The target was the ATP synthase epsilon chain from Thermodesulfobacteriota.

Target sequence: MRLKILVPAGLFLDRPVDKILAESTQGGFCLLPKHIDMASALAPGILTYVAGGEPHHLALNGGVLVKKGDAVRISSRAAVAGGLGELEAQVLRMQKEAAEAENSARKAVAKLEAGFVRTLIKVETA

Starting minibinder: SWAYRIAEALFKEFKEGMSFDEAMEVMVKVLNKLRARGVDPEEIAEVMDIMTDALERAWERRRRRR

Predicted starting complex, target first:
């Protein structure tokens, strides 16, 4: 299974992994290579991946996770590697920043929401 | 597929200078709306995979043009 993480600065991570533990807006979840295809909205939180039998921890500032086949791709506002204790402080900062960023993104989201809703209504009849 | 129609609408906004944060927030909204409408999880994954791929390519292109 291959984990790729994209942030505004570029590609943060691109490596093989055996297991992913992540925090969705609806709770924590685990991905193994055989898991069905899925997508999830991530809360600001800690992502843990296992590679080479060792756990690795990242703080992610929200994002979208998509598993398609053997590929797992994450798009996130920010990613920071480190120890769990330090990452907990990073997550608290990210939670505050996410609230502020949501306000600034409101105009762009509003422009797309009308077009998206019309497209979604057409798809719903399928 | 209908997934491409949604992705195409977002590509136009990425092209017109939408920020990474704005694009990600739109992707979250799309995901949440599809789930709320009961769209099958694997179809949602297909839509989001196309959008994620488009974001990655657009951002890599912008960054490497320096």
């Amino acid at each position: 299974m291959r984990l790729k993480i994209l942030v505004p600065a570029g590609l943060f991570l691109d490596r093989p992994v055996d297991k992913i533990l992540a925090e969705s807006t609806q709770g924590g979840f685990c991905l193994l290579p055989k898991h069905i295809d899925m997508a999830s909205a991530l809360a600001p939180g800690i992502l843990t991946y296992v590679a080479g039998g060792e756990p690795h921890h990242l703080a992610l500032n929200g994002g979208v996770l998509v598993k398609k086949g053997d590929a797992v791709r994450i798009s996130s506002r920010a990613a920071v590697a480190g120890g769990l204790g330090e990452l907990e402080a990073q997550v608290l900062r990210m939670q505050k920043e996410a609230a502020e960023a949501e306000n600034s993104a409101r105009k762009a989201v509003a422009k797309l929401e009308a077009g998206f809703v019309r497209t979604l209504i057409k798809v719903e009849t399928a | 597929s209908w997934a491409y129609r949604i992705a195409e609408a977002l590509f136009k906004e990425f092209k017109e200078g939408m920020s990474f944060d704005e694009a990600m927030e739109v992707m979250v909204k799309v995901l949440n709306k599809l789930r709320a409408r009961g769209v099958d999880p694997e179809e949602i994954a297909e839509v989001m995979d196309i959008m994620t791929d488009a974001l990655e390519r657009a951002w890599e292109r912008r960054r490497r043009r320096r």

All structures and binding changes were computational predictions, unconfirmed by measurement.

The first round, R5A, F20L and R35N, merited attention because it impaired predicted binding. The binder's Phe20 had rested against target Leu6, Val7, Pro8 and Ser76, whereas leucine only grazed Pro8. Binder residues 21 and 24 also stopped packing against target Arg77. Ala5 made no lasting contact, and Asn35 gained a hydrogen bond to the backbone of target Ala39. Losing the broad aromatic ring plausibly outweighed that gain, and the starting design remained the baseline.

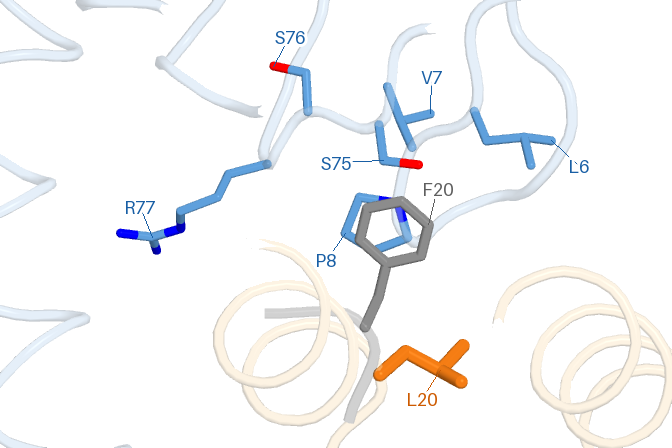
F20L beside target Leu6, Val7, Pro8 and Ser76, with the old side chain gray, the new one orange and target residues blue. Only one of the repeated predictions is pictured each time, with dashes for its possible hydrogen bonds; the text counts only contacts that most of the models share.

For L10Y, E13D, D21A and V28F, the computed change in binding was negligible, and none was retained. Tyr10 reached target Leu112 and Phe116, and Phe28 lay against target Ala41 instead of Val64. These contacts may have offset the loss of target Leu112 at position 13 and of the salt bridge from Asp21 to target Arg77.

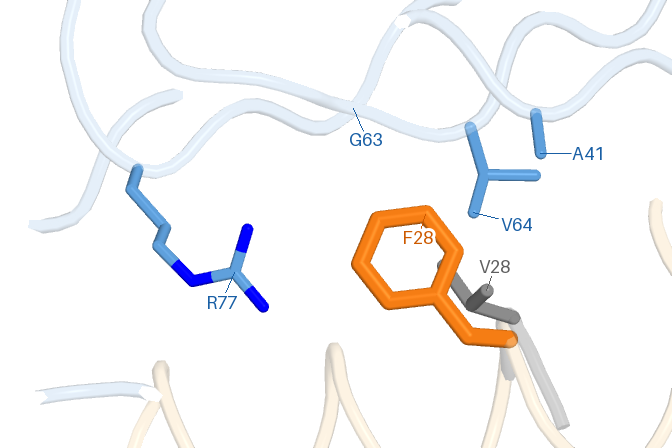
V28F with target Ala41, Gly63 and Val64.

When A45D, L55Y and E56I were introduced, the predicted verdict was severe impairment, and the baseline stood. The variant could not be placed reliably, so only the old contacts offered clues. Isoleucine could not reproduce the salt bridges from Glu56 to target Lys4 and Arg73, and aspartate put a negative charge where Ala45 had met target Asp37.

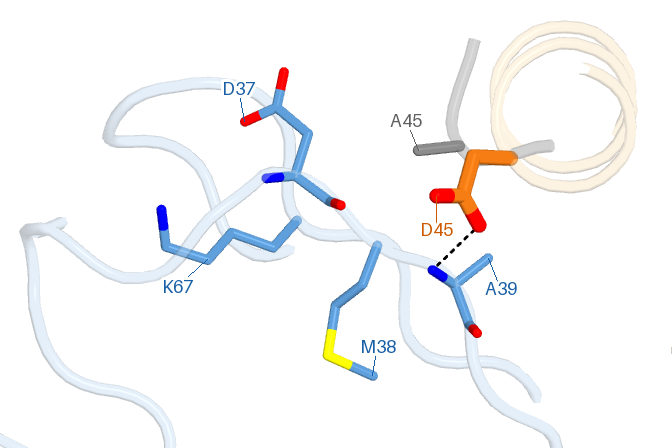
A45D with target Asp37, Met38 and Ala39.

The D21Y, R35W and D53Y variant showed much poorer predicted binding and was discarded. It too lacked a dependable bound structure. Asp21 and Asp53 had paired with target Arg77 and Arg73, respectively, so lost charge pairing, the bulk of three new aromatic residues, or both could have been responsible.

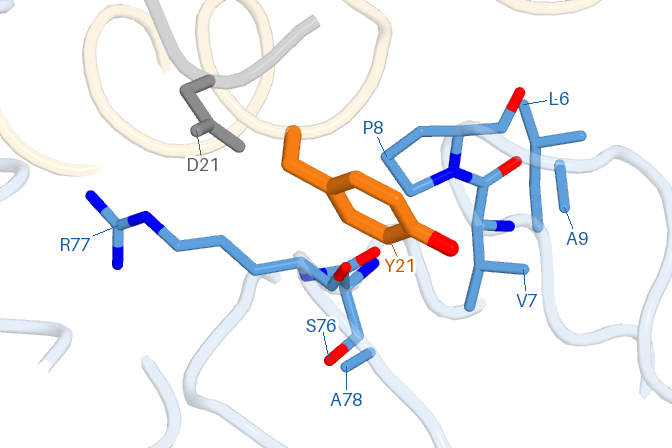
D21Y, superimposed on the earlier design's pose, near target Pro8, Ser76 and Arg77.

The sequence containing W2I, V28M, K29R and K33H was predicted to bind about as tightly as the baseline, which was kept. Ile2 and Met28 preserved contacts with target Val123 and Val64. Arg29 took over the salt bridge from Lys33 to target Glu113, although it approached the like-charged target Arg106, and His33 hydrogen-bonded to target Glu124. The interactions thus appeared largely redistributed.

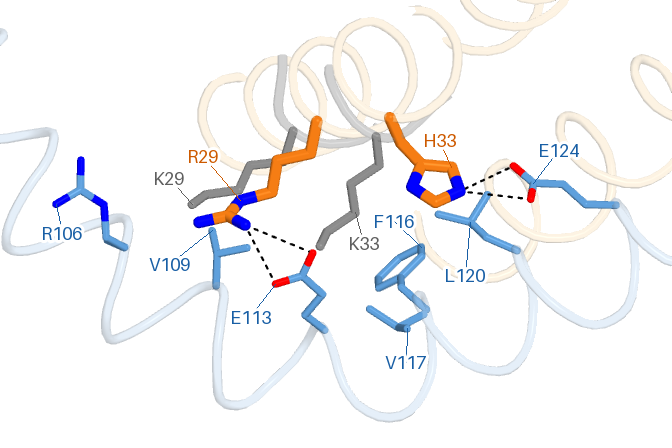
K29R and K33H with target Arg106, Glu113 and Glu124.

Modelling of M24Q, V26Y, K29F and V30W returned essentially unaltered binding. Gln24 exchanged packing against target Ser76 and Arg77 for a hydrogen bond to Ser75. Along the target helix, Tyr26 kept Leu112 but lost Val109, Phe29 added Glu113, and Trp30 reached Phe116 and Leu120. The added aromatic surface brought no evident net benefit, and the set was dropped.

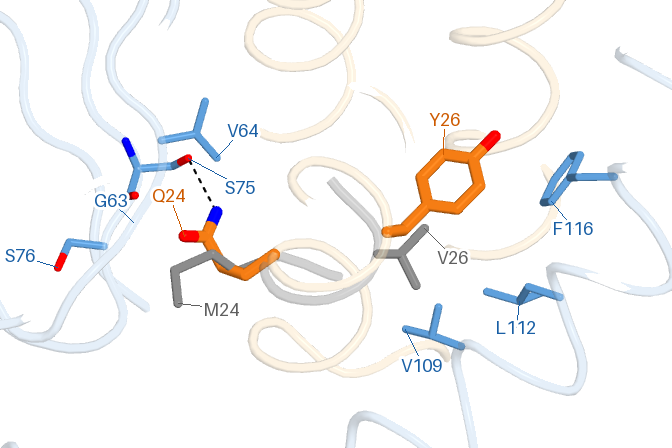
M24Q and V26Y with target Ser75, Val109 and Leu112.

The seventh round, L31I, D49N and E60R, was of interest because it scarcely moved predicted binding. Ile31 added target Val64 to its contacts, while Asn49 held target Arg73 by a hydrogen bond without the former salt bridge. Arg60 brought positive charge near target Lys4, but binder Glu46 paired with target Lys68, perhaps compensating. The baseline was unchanged.

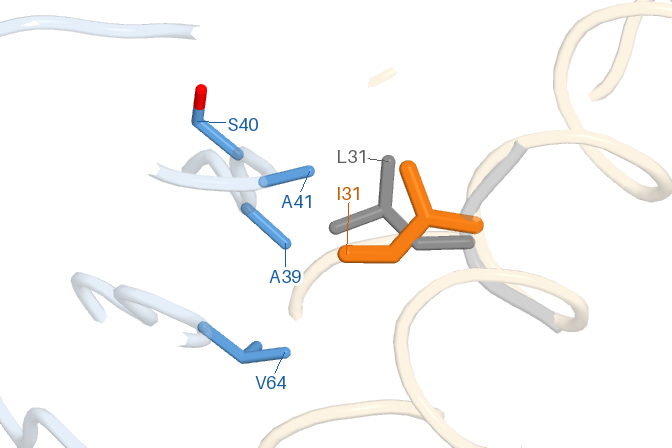
L31I with target Ala39, Ser40 and Val64.

For W2M, D21Q, E25I and N32M, the computed change in binding was a large decrease, and the variant, which had no trustworthy pose, was rejected. Asp21 and Glu25 had both formed salt bridges with target Arg77. Because removing Asp21 had been tolerated in the second round, losing both acids was a plausible cause, although the other substitutions could have contributed.

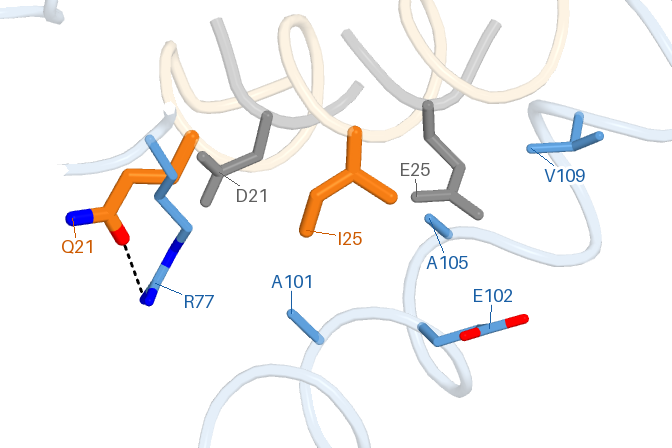
E25I and D21Q with target Arg77, Ala105 and Val109.

With E42L, A45L and E56D introduced, the modelled verdict was impairment, so the baseline remained. Leu42 made no stable contact, and Leu45 met target Asp37 and Met38 as alanine had. Asp56 kept the salt bridge to target Lys4 but lost Arg73 and Leu6, suggesting that the longer glutamate was needed to span this part of the target's strands.

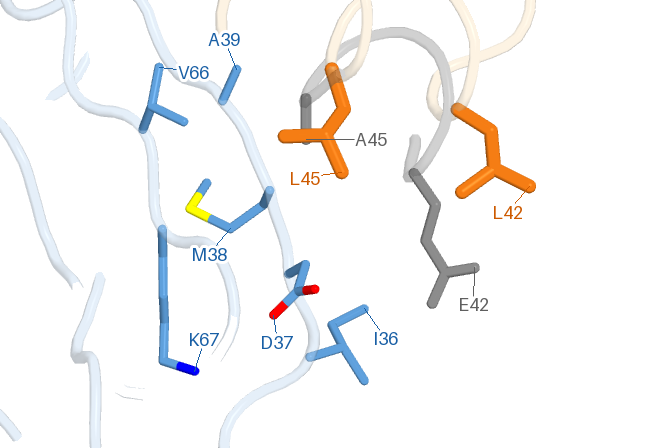
A45L and E42L with target Ile36, Asp37 and Met38.

The M24N, K29V and T52Q variant showed roughly unchanged predicted binding and was not adopted. Asn24 and Gln52 both hydrogen-bonded to target Ser75, Gln52 also bonded to the backbone of target Val64, and Val29 still touched target Val109. The new polar bonds may only have repaid the cost of shedding water and giving up methionine's packing.

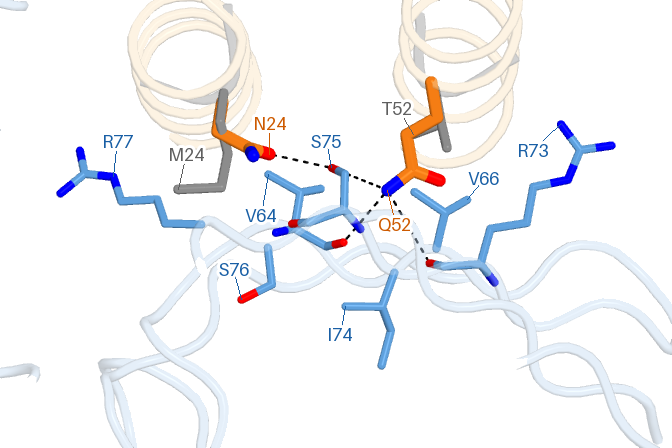
M24N and T52Q with target Val64, Arg73 and Ser75.

The sequence containing E13Q, K29H and K33D was expected to bind with much the same tightness, leaving the baseline in place. Gln13 only brushed target Leu112, His29 retained target Val109, and Asp33 lost lysine's contacts with target Glu113 and Phe116. The salt bridge from Lys33 therefore seemed dispensable.

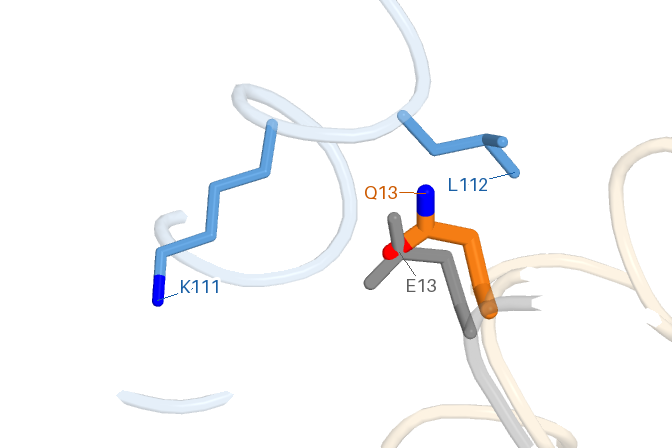
E13Q with target Lys111 and Leu112.

For E42D, A45I and E56R, the model returned impaired binding, and the set was rejected. Asp42 had no persistent partner, and Ile45 stayed against target Asp37 and Met38. Arg56 still touched target Leu6, but its reversed charge removed the salt bridges to Lys4 and Arg73. This again implicated Glu56, although every substitution there had been accompanied by a larger residue at position 45.

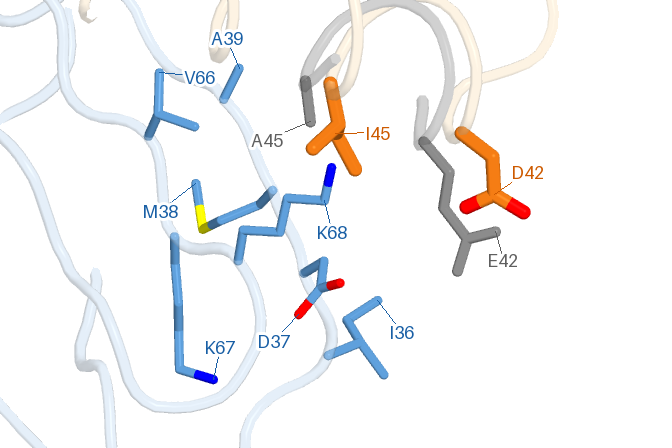
A45I and E42D with target Ile36, Asp37 and Met38.

The combination V28S, P41L, E46D and L55W deserved a look because it left predicted binding about level. Ser28 weakened the contact with target Val64, while Leu41 and Trp55 only skimmed the surface. Asp46 paired with target Lys68 but sat near the like-charged target Asp37, effects that may have cancelled. None was carried forward.

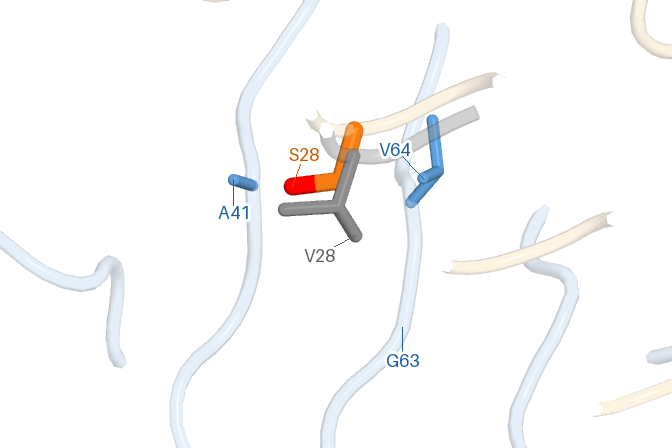
V28S with target Ala41, Gly63 and Val64.

For F20W, M24L, P41S and W59F, the computed change in binding was an increase, and all four entered the baseline. Trp20 preserved aromatic packing against target Leu6, Val7 and Pro8 and hydrogen-bonded to the backbone of Ser76, as an indole can and a phenyl ring cannot. Leu24 lay along target Ser75, Ser76 and Arg77, and Ser41 bonded to the backbone of target Asp37. Phe59 lost tryptophan's hold on target Pro8. The new backbone bonds may have outweighed that loss, but no substitution was tested alone.

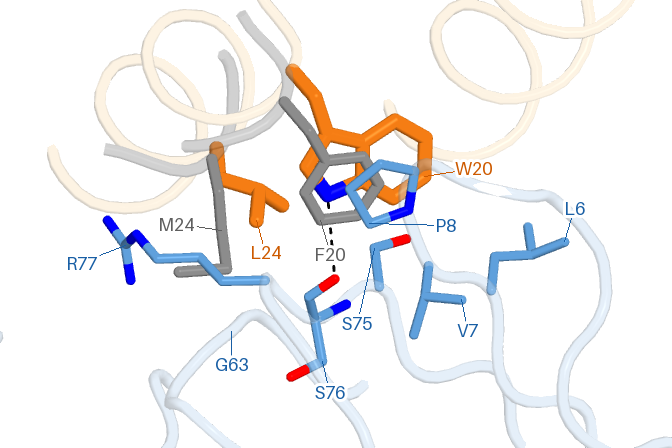
F20W and M24L with target Leu6, Pro8, Ser75, Ser76 and Arg77.

When A9F, V26L and K29M were added to this baseline, the predicted verdict was improvement, and all three were retained. Phe9 covered target Gly115 and Phe116, whereas alanine had touched Thr119. Position 26 shifted from target Phe116 to Val109, and Met29 spanned target Val109, Glu113 and Phe116, of which lysine in the preceding baseline had met only the last. Together, these nonpolar side chains probably covered the largely hydrophobic face of the target helix more fully.

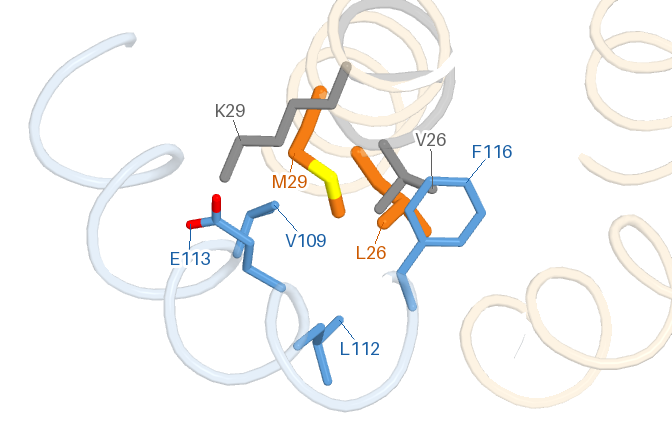
K29M and V26L with target Val109, Glu113 and Phe116.

The F9Y, L24W, M27W and R37K variant showed poorer predicted binding than the updated baseline and was set aside. Tyr9 and Lys37 preserved their predecessors' contacts, and Trp27 spread onto target Ala39, Ser40 and Ala41. Trp24, however, left target Ser75, Ser76 and Arg77 for Thr25 and Gly63. Binder Trp20 lost target Leu6, Val7 and its bond to Ser76, suggesting that the added bulk had displaced it.

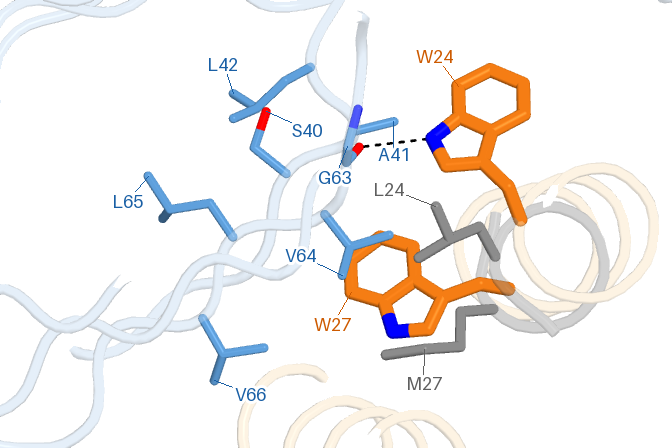
L24W and M27W with target Ser40, Ala41, Gly63 and Val64.

The best design by prediction came from the fifteenth round and carried A9F, F20W, M24L, V26L, K29M, P41S and W59F.

Final sequence: SWAYRIAEFLFKEFKEGMSWDEALELMVMVLNKLRARGVDSEEIAEVMDIMTDALERAFERRRRRR

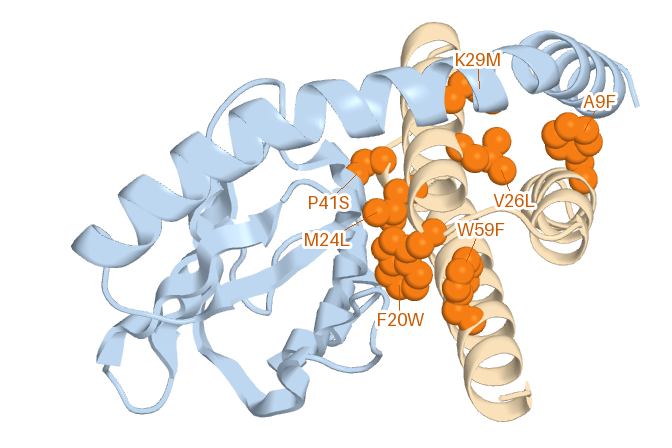
The final complex, with the target pale blue, the binder pale orange and side chains that differ from the start as orange spheres.

Against this target, the predictions favored a large aromatic residue at binder position 20, with tryptophan both covering target Leu6 to Pro8 and bonding to the Ser76 backbone. They favored a medium-sized neighbor such as Leu24, a small hydrogen-bonding residue at position 41, and nonpolar Phe9, Leu26 and Met29 against the target helix from Val109 to Phe116. The target's basic strand residues were best matched by binder acids: Asp21 and Glu25 for Arg77, Asp53 for Arg73, and Glu56 for both Lys4 and Arg73. The predictions disfavored shrinking position 20, placing tryptophans at both 24 and 27, removing both acids near target Arg77, and replacing Glu56 while enlarging Ala45. Because substitutions always came in groups, each of these preferences remained an inference.